Designing a minibinder against TraL

A leucine on a helix of TraL, from Dichelobacter nodosus, lies amid the prolines, cysteines and phenylalanines that make up this binding site. The starting design is a helical minibinder of 66 residues. Nothing here was measured experimentally: structures and binding effects alike are computational predictions.

The target sequence is: MTMKKYALPIISSIALATFTIYSSPAIAASQDECAIWLCAPSGFPSGCAAAKKAMKHRIRKGKSPLPPFSACAVKDKQTNPDDFTYTFKKVLKIEEHRVCERYIERKNKTSCTAYKTVPAHFRAGNSCYKGRKTKDNDPEKIAGCSAVLFELKVFEKGQQFGESFYFQ

The starting design is: QKEEKEQKEKFIKMRRNLLKDLREKAKGSDKGKKRFKKYKKLILSIASKFDPDIKEKIEKIIKEVA

A model of the two together, with the target as the first chain:
């Protein structure tokens, strides 16, 4: 007497489900997007036009300027994808200009007696103007400020890799 | 098929030109030479993610530029 039924191999399905629960989904990136990691630290030289377009497209869609580096590269003995990072922020382009270093006050009059040259530089900021426009006054312009730019820097293990890239 | 081949050729040409430019900038400085070595590894690591055929071509370009 001869019928044993109820072999239920359901236990194998539970093991497969456990693997899917612990898997992280891969983030897809295109070749043009991954080329941003190469092109940005080099200043987007000739031949990087597609990568630059991909970066600007990402920014227009509210995405980060670069995809995650782990989506673009394999880990090996010499390359750890987690070592590559970036910073992305607005900066003010400050042109070379003069400021008064010393004043003399006589009666109701202030006169500059010495000038200091401030060299061209970048500084943190989102606007060339100090404060908000009012109906009675326009806000004062930050001295030497000629543009508001994006600044993109790429890092390897916390050290800047290549050069900073500035764009509008 | 033709568009995919053309995109791979543009990909390869871009990496070749980038490596040549970085090689020129590396001349005469130890820091520039170290940066150039890092770029070679970075380019290869990215190429390896996408296609073995692209990886092989990039390895040839690295030897040509070295």
């Amino acid at each position: 007497m001869t019928m044993k039924k109820y072999a239920l191999p359901i236990i194998s399905s539970i093991a497969l489900a456990t693997f899917t629960i612990y898997s992280s989904p891969a983030i897809a990136a295109s070749q043009d997007e991954c080329a941003i990691w190469l092109c940005a630290p080099s200043g987007f030289p000739s031949g990087c036009a597609a990568a630059k377009k991909a970066m600007k497209h990402r920014i227009r869609k509210g995405k980060s300027p670069l995809p995650p580096f782990s989506a673009c590269a394999v880990k090996d003995k010499q390359t750890n994808p987690d070592d590559f990072t970036y910073t992305f922020k607005k900066v003010l382009k400050i042109e070379e200009h003069r400021v008064c270093e010393r004043y003399i006050e006589r009666k109701n009059k202030t006169s500059c007696t010495a000038y200091k040259t401030v060299p061209a530089h970048f500084r943190a900021g989102n606007s060339c103007y100090k404060g908000r426009k009012t109906k009675d006054n326009d806000p004062e312009k930050i001295a030497g400020c000629s543009a508001v730019l994006f600044e993109l820097k790429v890092f390897e293990k916390g050290q800047q890799f290549g050069e900073s890239f500035y764009f509008q | 098929q033709k568009e995919e081949k053309e995109q791979k050729e543009k990909f390869i040409k871009m990496r070749r030109n980038l490596l040549k430019d970085l090689r020129e900038k590396a001349k005469g400085s130890d820091k520039g030479k170290k940066r150039f070595k890092k770029y070679k590894k970075l380019i290869l690591s990215i190429a390896s993610k996408f296609d073995p055929d692209i990886k092989e071509k990039i390895e040839k370009i690295i030897k040509e530029v070295a």

The binder's first two helices face the target. Mutations always refer to the binder, and each variant is made from and compared with the parent sequence, the best design so far.

What are M14L and I54Q likely to do to binding? Likely diminish it, and no reliable pose emerges. Binder Met14, on the first helix, rests against target Cys39, while Ile54, on the third, only grazes target Gln31. A shorter, branched leucine may fit less well than flexible methionine, though the glutamine could also be responsible.

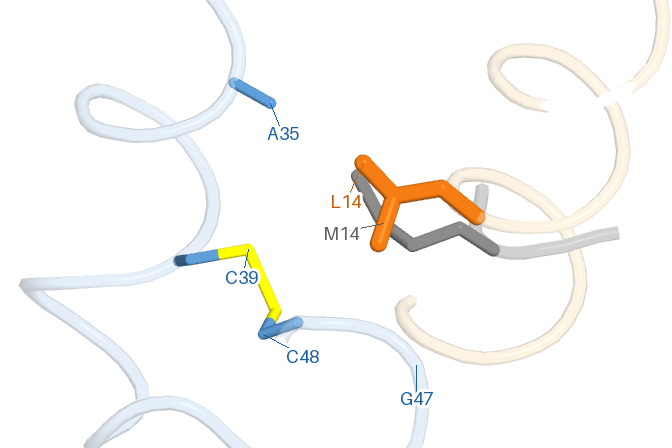
M14L near target Ala35, Cys39, Gly47 and Cys48, with the old side chain gray, the new one orange and target residues blue. Each close-up shows one of several predicted models, with close polar atoms joined by dashes; the description keeps to bonds found in a majority of the models.

Does the Y39Q, L42I variant retain less affinity than the parent sequence? Yes, it is predicted to retain far less, and it finds no dependable pose. On the binder's second helix, Tyr39 lies against target Pro41 and Phe161, and Leu42 nestles among target Leu38, Phe69, Phe84 and Phe161. Isoleucine is just as hydrophobic but branches nearer the backbone, which may spoil that fit. The two mutations cannot be separated here.

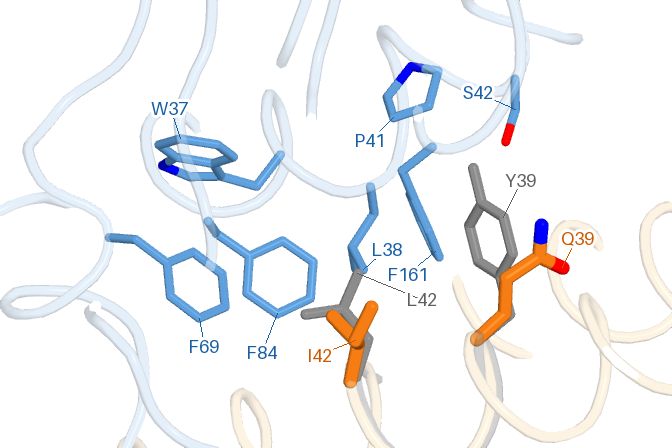
L42I and Y39Q, overlaid on the earlier pose, near target Leu38, Pro41, Phe69, Phe84 and Phe161.

Would F11L, L42F and K49L strengthen the binder's grip? No, the predicted grip is much weaker, with no settled pose. Binder Phe11 loses the ring that meets target Gln31, and Lys49, which runs along target Cys72, Ala73 and Val74, is shortened. Phenylalanine at binder position 42 may be too bulky for a pocket already lined with rings.

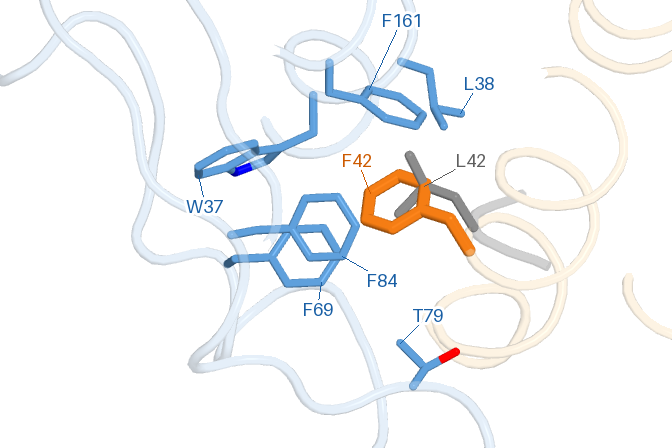
L42F, overlaid on the earlier pose, among target Leu38, Phe69, Phe84 and Phe161.

What are L18V, K41F and I46D likely to do to binding? Likely reduce it, leaving the pose uncertain. Binder Leu18 touches target Leu38 and Pro45, which valine may be too short to reach, while Lys41 only brushes the target. Binder Ile46 sits against target Leu38 and Phe69, where an aspartate would probably pay heavily for shedding its water.

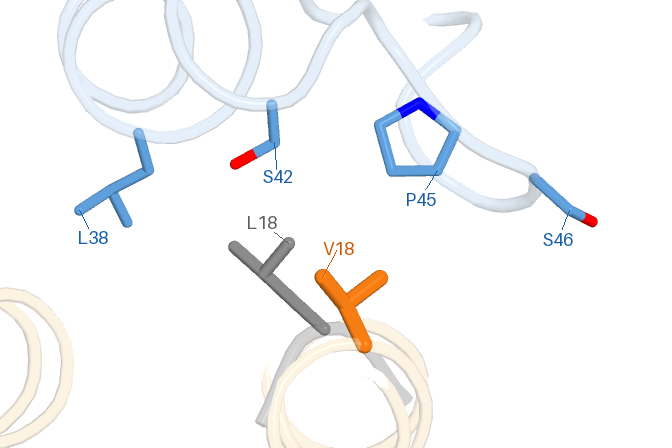
L18V, overlaid on the earlier pose, near target Leu38, Ser42 and Pro45.

Does the L22M, I46A, K49R variant retain less affinity? Yes, far less is predicted, and no convincing complex forms. Binder Leu22 hardly reaches target Ser42, so the other positions are likelier causes. Alanine could leave a cavity beside target Leu38 and Phe69, and arginine keeps the charge of binder Lys49 but brings a broader tip to target Cys72 through Val74.

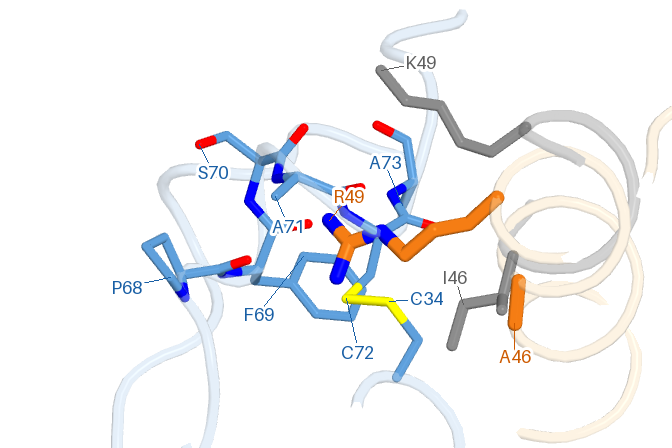
K49R and I46A, overlaid on the earlier pose, near target Phe69, Cys72 and Ala73.

Would M14F, L42P and K49F tighten the grip? No, it is expected to loosen greatly, and the binder cannot be placed reliably. Rigid rings replace the binder's flexible chains beside target Cys39 and Val74. Proline both removes the pocket-filling Leu42 and lacks the backbone hydrogen that a helix needs, so it may distort the binder's second helix.

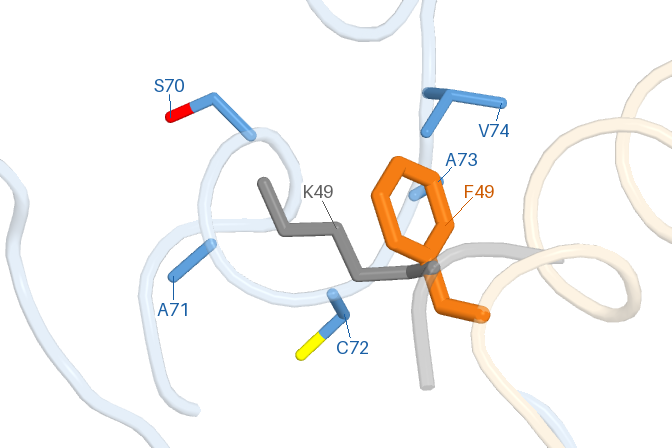
K49F, overlaid on the earlier pose, beside target Cys72, Ala73 and Val74.

What are L22K, S48A and K49E likely to do to binding? Likely diminish it sharply, with no trustworthy pose. Binder Leu22 and Ser48 only skim target Ser42 and Val74, respectively. That makes Lys49 the main suspect: glutamate shortens the chain lying along target Cys72 through Val74 and reverses its charge.

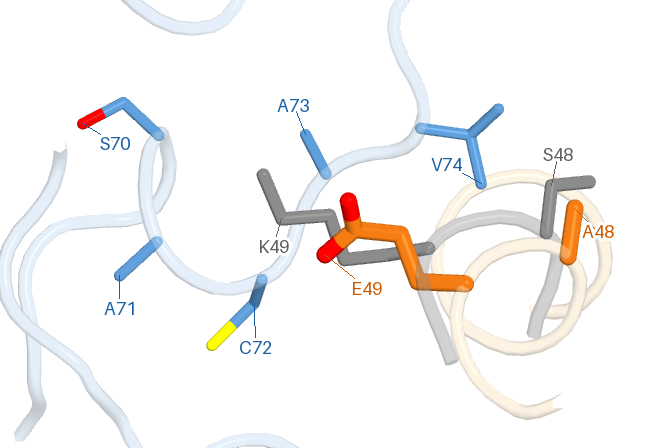
K49E and S48A beside the target stretch from Ser70 to Val74.

Does the Q1N, R35F, L42I variant retain less affinity? Yes, much less by prediction, and its pose is unresolved. Binder Gln1 has no lasting contact, and Arg35 leans on target Gly162. This is the second large loss involving L42I, with different companions, which suggests that the pocket by target Phe69 and Phe84 discriminates by shape.

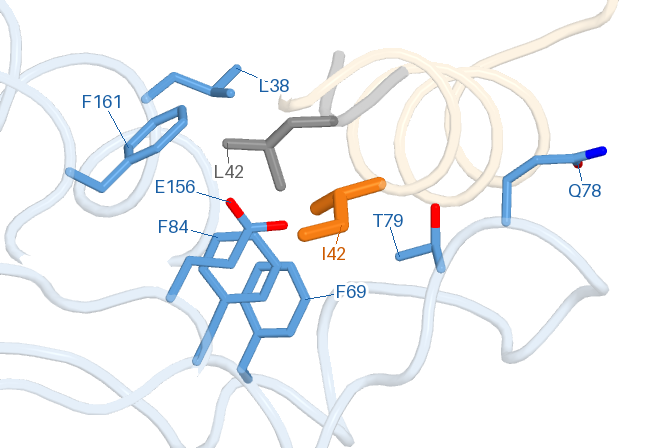
L42I, overlaid on the earlier pose, among target Leu38, Phe69, Phe84 and Phe161.

Would N17E and D21Y strengthen the grip? Yes, they are predicted to strengthen it. Neither original residue, both on the binder's first helix, holds a steady contact. Now Glu17 rests on target Gly47 and Tyr21 on target Pro45. Aromatic rings pair well with proline, and these longer side chains plausibly extend the interface over this loop. Binder Lys10 also gains a salt bridge to target Asp32, while binder Lys38 loses its bridge to target Glu156. Both mutations enter the parent sequence.

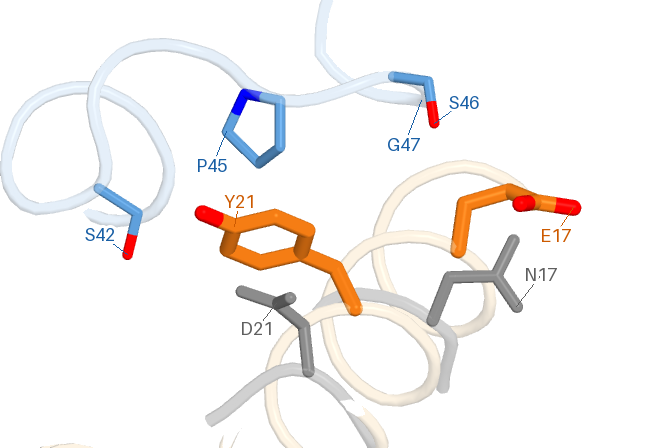
D21Y and N17E beside target Ser42, Pro45, Ser46 and Gly47.

What are F11W, E17N, L42F and I46R likely to do to binding? Likely diminish it, and the binder adopts a different pose. Its residue 11 moves from around target Gln31 to Glu156 and Phe161, and residue 17 from target Gly47 to the loop around Val74. Binder Phe42 leaves the aromatic pocket for target Cys39, Pro45 and Cys48, and Arg46 scarcely makes contact. The original hydrophobic seat may accommodate neither the ring nor the charge.

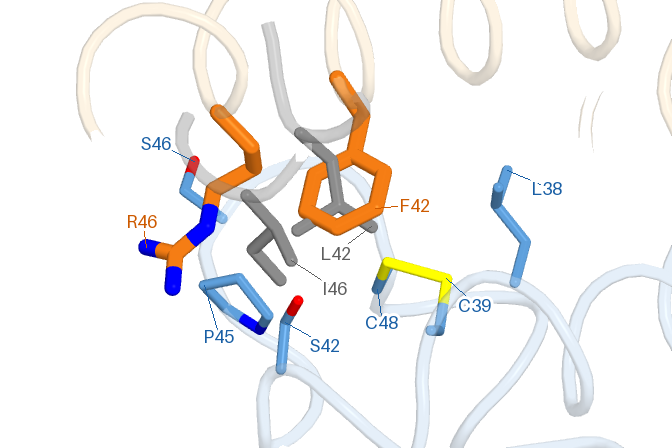
L42F and I46R, with the old binder overlaid on the new pose, near target Leu38, Cys39, Ser42, Pro45 and Cys48.

Does the Q7A, L18I, K41F, S48E variant retain less affinity? Yes, the computed affinity falls steeply, and no clear pose remains. Binder Gln7 and Ser48 are marginal contacts, but Lys41 forms salt bridges with target Asp83 and Glu156 in this parent sequence, and phenylalanine cannot. Isoleucine at binder position 18, branched near the backbone like the earlier valine, may also sit poorly on target Leu38.

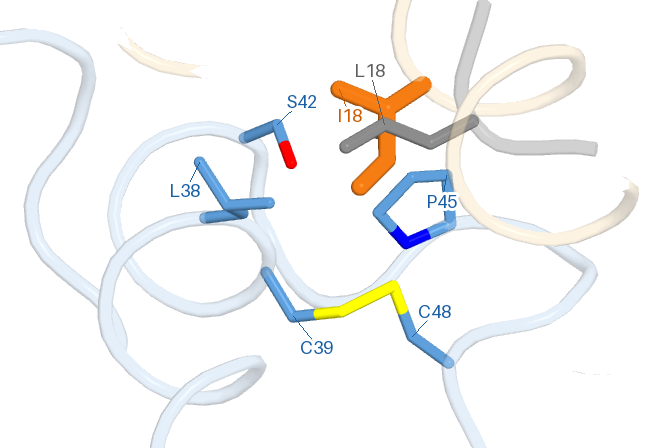
L18I near target Leu38, Cys39, Ser42 and Pro45.

Would K41Q and I43Y improve the grip? No, the modelled grip weakens greatly, without a dependable pose. Glutamine removes a positive charge from near target Lys157, but also gives up the bridges to target Asp83 and Glu156. Binder Ile43 just reaches target Leu38, and a tyrosine there may be too large. Either mutation could account for the loss.

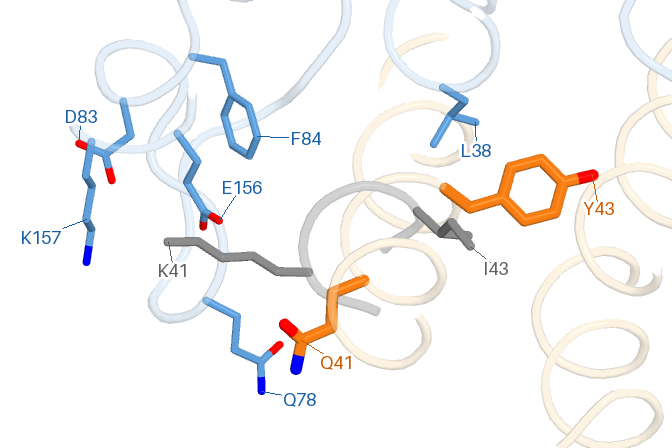
K41Q and I43Y near target Leu38, Asp83, Glu156 and Lys157.

What are R35F, F36Y and Y39M likely to do to binding? Likely enhance it greatly. Binder Arg35 gives up a salt bridge with target Glu163, and its replacement spreads across target Pro41, Ser42, Phe161 and Gly162. Binder Met39 packs against target Leu38 and Phe161, without the tyrosine's hydrogen bonds to target Leu38 and Ser42. Position 36 has no steady contact either way.

Covering this largely nonpolar patch plausibly outweighs the lost polar bonds, though no mutation is isolated. The result also points toward L42I in the earlier loss that included R35F. All three mutations are carried forward.

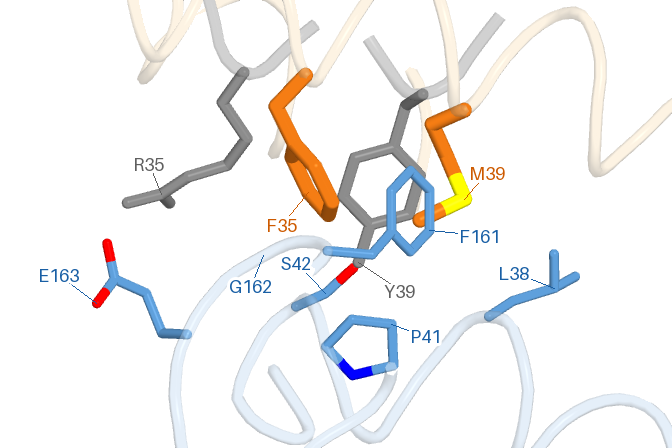
Y39M and R35F near target Leu38, Pro41, Ser42, Phe161, Gly162 and Glu163.

Does the E17V, L18E, F35K, L42F variant retain less affinity? Yes, far less is expected, and the pose is indeterminate. Binder Glu17 only grazes target Gly47, but the other mutations disturb the hydrophobic face. Charges replace binder Leu18, on target Leu38 and Pro45, and Phe35, on target Pro41 and Phe161, while a ring may again crowd the Leu42 pocket.

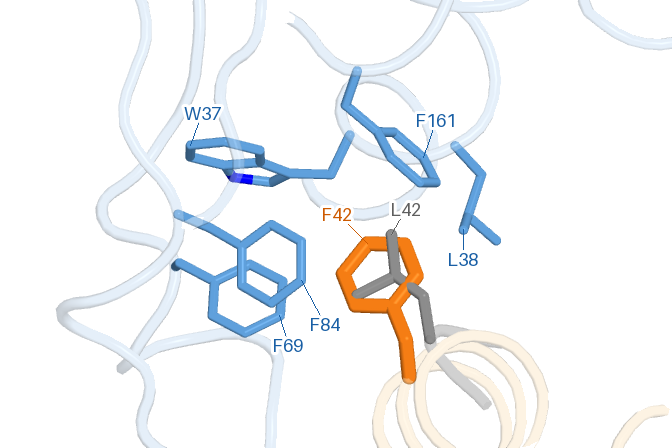
L42F among target Trp37, Leu38, Phe69, Phe84 and Phe161.

Would R15A, K38R, M39Q and S45L strengthen the grip? Yes, a stronger grip is predicted. Binder Ser45 touches target Thr79, whereas Leu45 also covers target Val74 and Asp76 and makes a backbone hydrogen bond with Val74. Binder Arg38 keeps the lysine's bridge to target Glu156 and adds a hydrogen bond to target Thr79.

Binder Gln39 packs much as methionine does, while hydrogen bonding to target Ser42 and the backbone of target Leu38, so glutamine is acceptable here despite its part in an earlier loss. Binder positions 15 and 42 lose touch with target Leu38, but the added packing and polar bonds apparently compensate. All four mutations join the parent sequence.

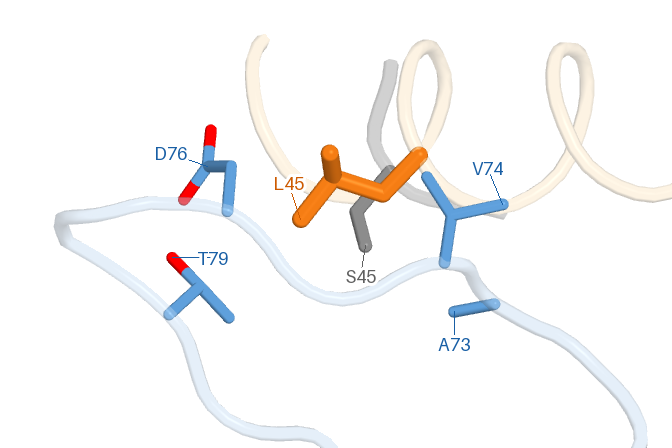
S45L beside target Ala73, Val74, Asp76 and Thr79.

What are K10Y, L18Y, R38F and L45I likely to do to binding? Likely very little. Binder positions 10 and 38 lose their salt bridges to target Asp32 and Glu156, though Phe38 gains packing on target Phe84. Binder Tyr18 keeps the leucine's contacts and adds hydrogen bonds to target Ser42 and the Leu38 backbone, and Ile45 preserves the bond to target Val74. Gains and losses seem to cancel, and the parent sequence stays.

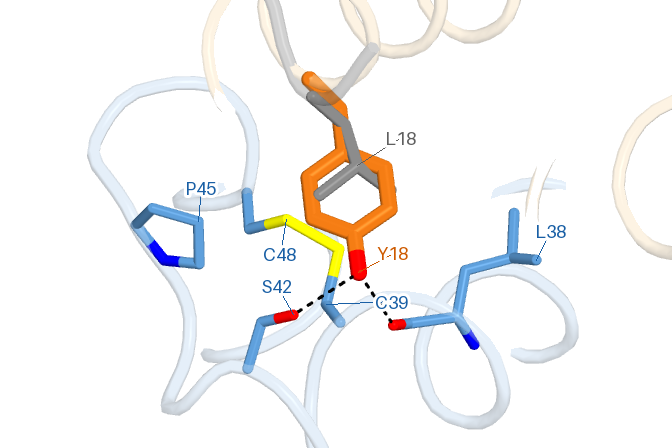
L18Y near target Leu38, Ser42, Pro45 and Cys48.

Does the F11Y, L22D, I43T variant retain less affinity? No, it is predicted to retain about the same. The ring at binder position 11 shifts from target Gln31 to Leu38, binder Asp22 turns a glancing contact with target Ser42 into a hydrogen bond, and binder Thr43 still touches target Leu38. These positions appear to tolerate some polarity, but the mutations are not kept.

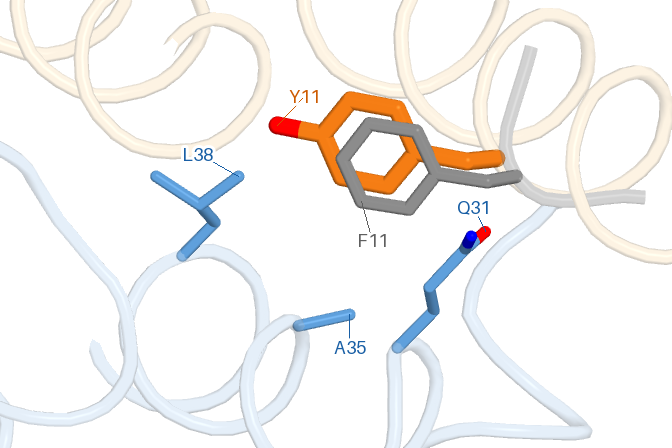
F11Y near target Gln31, Ala35 and Leu38.

Would F35W and R38E strengthen the grip? No, it is predicted to weaken greatly, with no reliable pose. Tryptophan may overfill the space that binder Phe35 occupies by target Pro41 and Phe161. Glutamate at binder position 38 would face target Glu156, turning attraction into repulsion, which could explain why this variant suffers while the one with a neutral phenylalanine there does not.

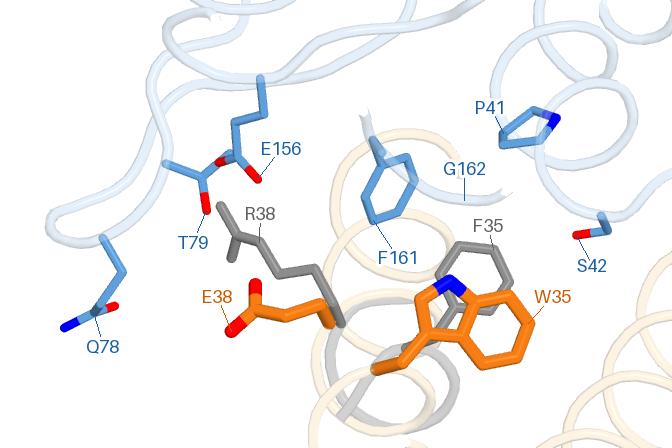
F35W and R38E, overlaid on the earlier pose, near target Pro41, Thr79, Glu156 and Phe161.

The best design carries R15A, N17E, D21Y, R35F, F36Y, K38R, Y39Q and S45L. It has a confidently modelled interface and is predicted to bind far better than the start.

Its sequence is: QKEEKEQKEKFIKMARELLKYLREKAKGSDKGKKFYKRQKKLILLIASKFDPDIKEKIEKIIKEVA

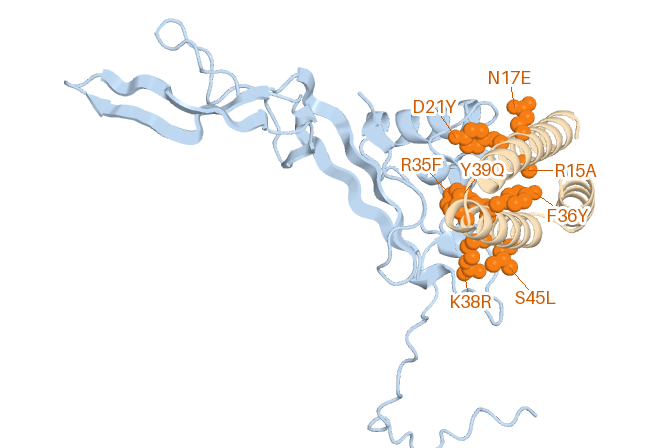
The whole final complex, with the target pale blue, the binder pale orange and side chains that differ from the start as orange spheres.

The predictions favor a hydrophobic center on the binder's second helix, with Leu42 against target Phe69, Phe84 and Phe161, and Ile46 against target Leu38 and Phe69. Around it they favor Phe35 over target Pro41 and Phe161, methionine or glutamine at binder position 39, and leucine or isoleucine at 45, with Lys49, along the target's Val74 loop. Binder Arg38 and Lys41 suit the target's acidic Glu156 and Asp76. On the binder's first helix, they favor Met14 against target Cys39, leucine or tyrosine at 18, and Glu17 and Tyr21 over target Gly47 and Pro45.

They disfavor replacing binder Leu42, even with isoleucine, shrinking or charging Ile46, giving up Lys41 or Lys49, and placing an acid at binder position 18 or 38. Because every variant combines mutations, these preferences are inferences, firmest where the same position recurs.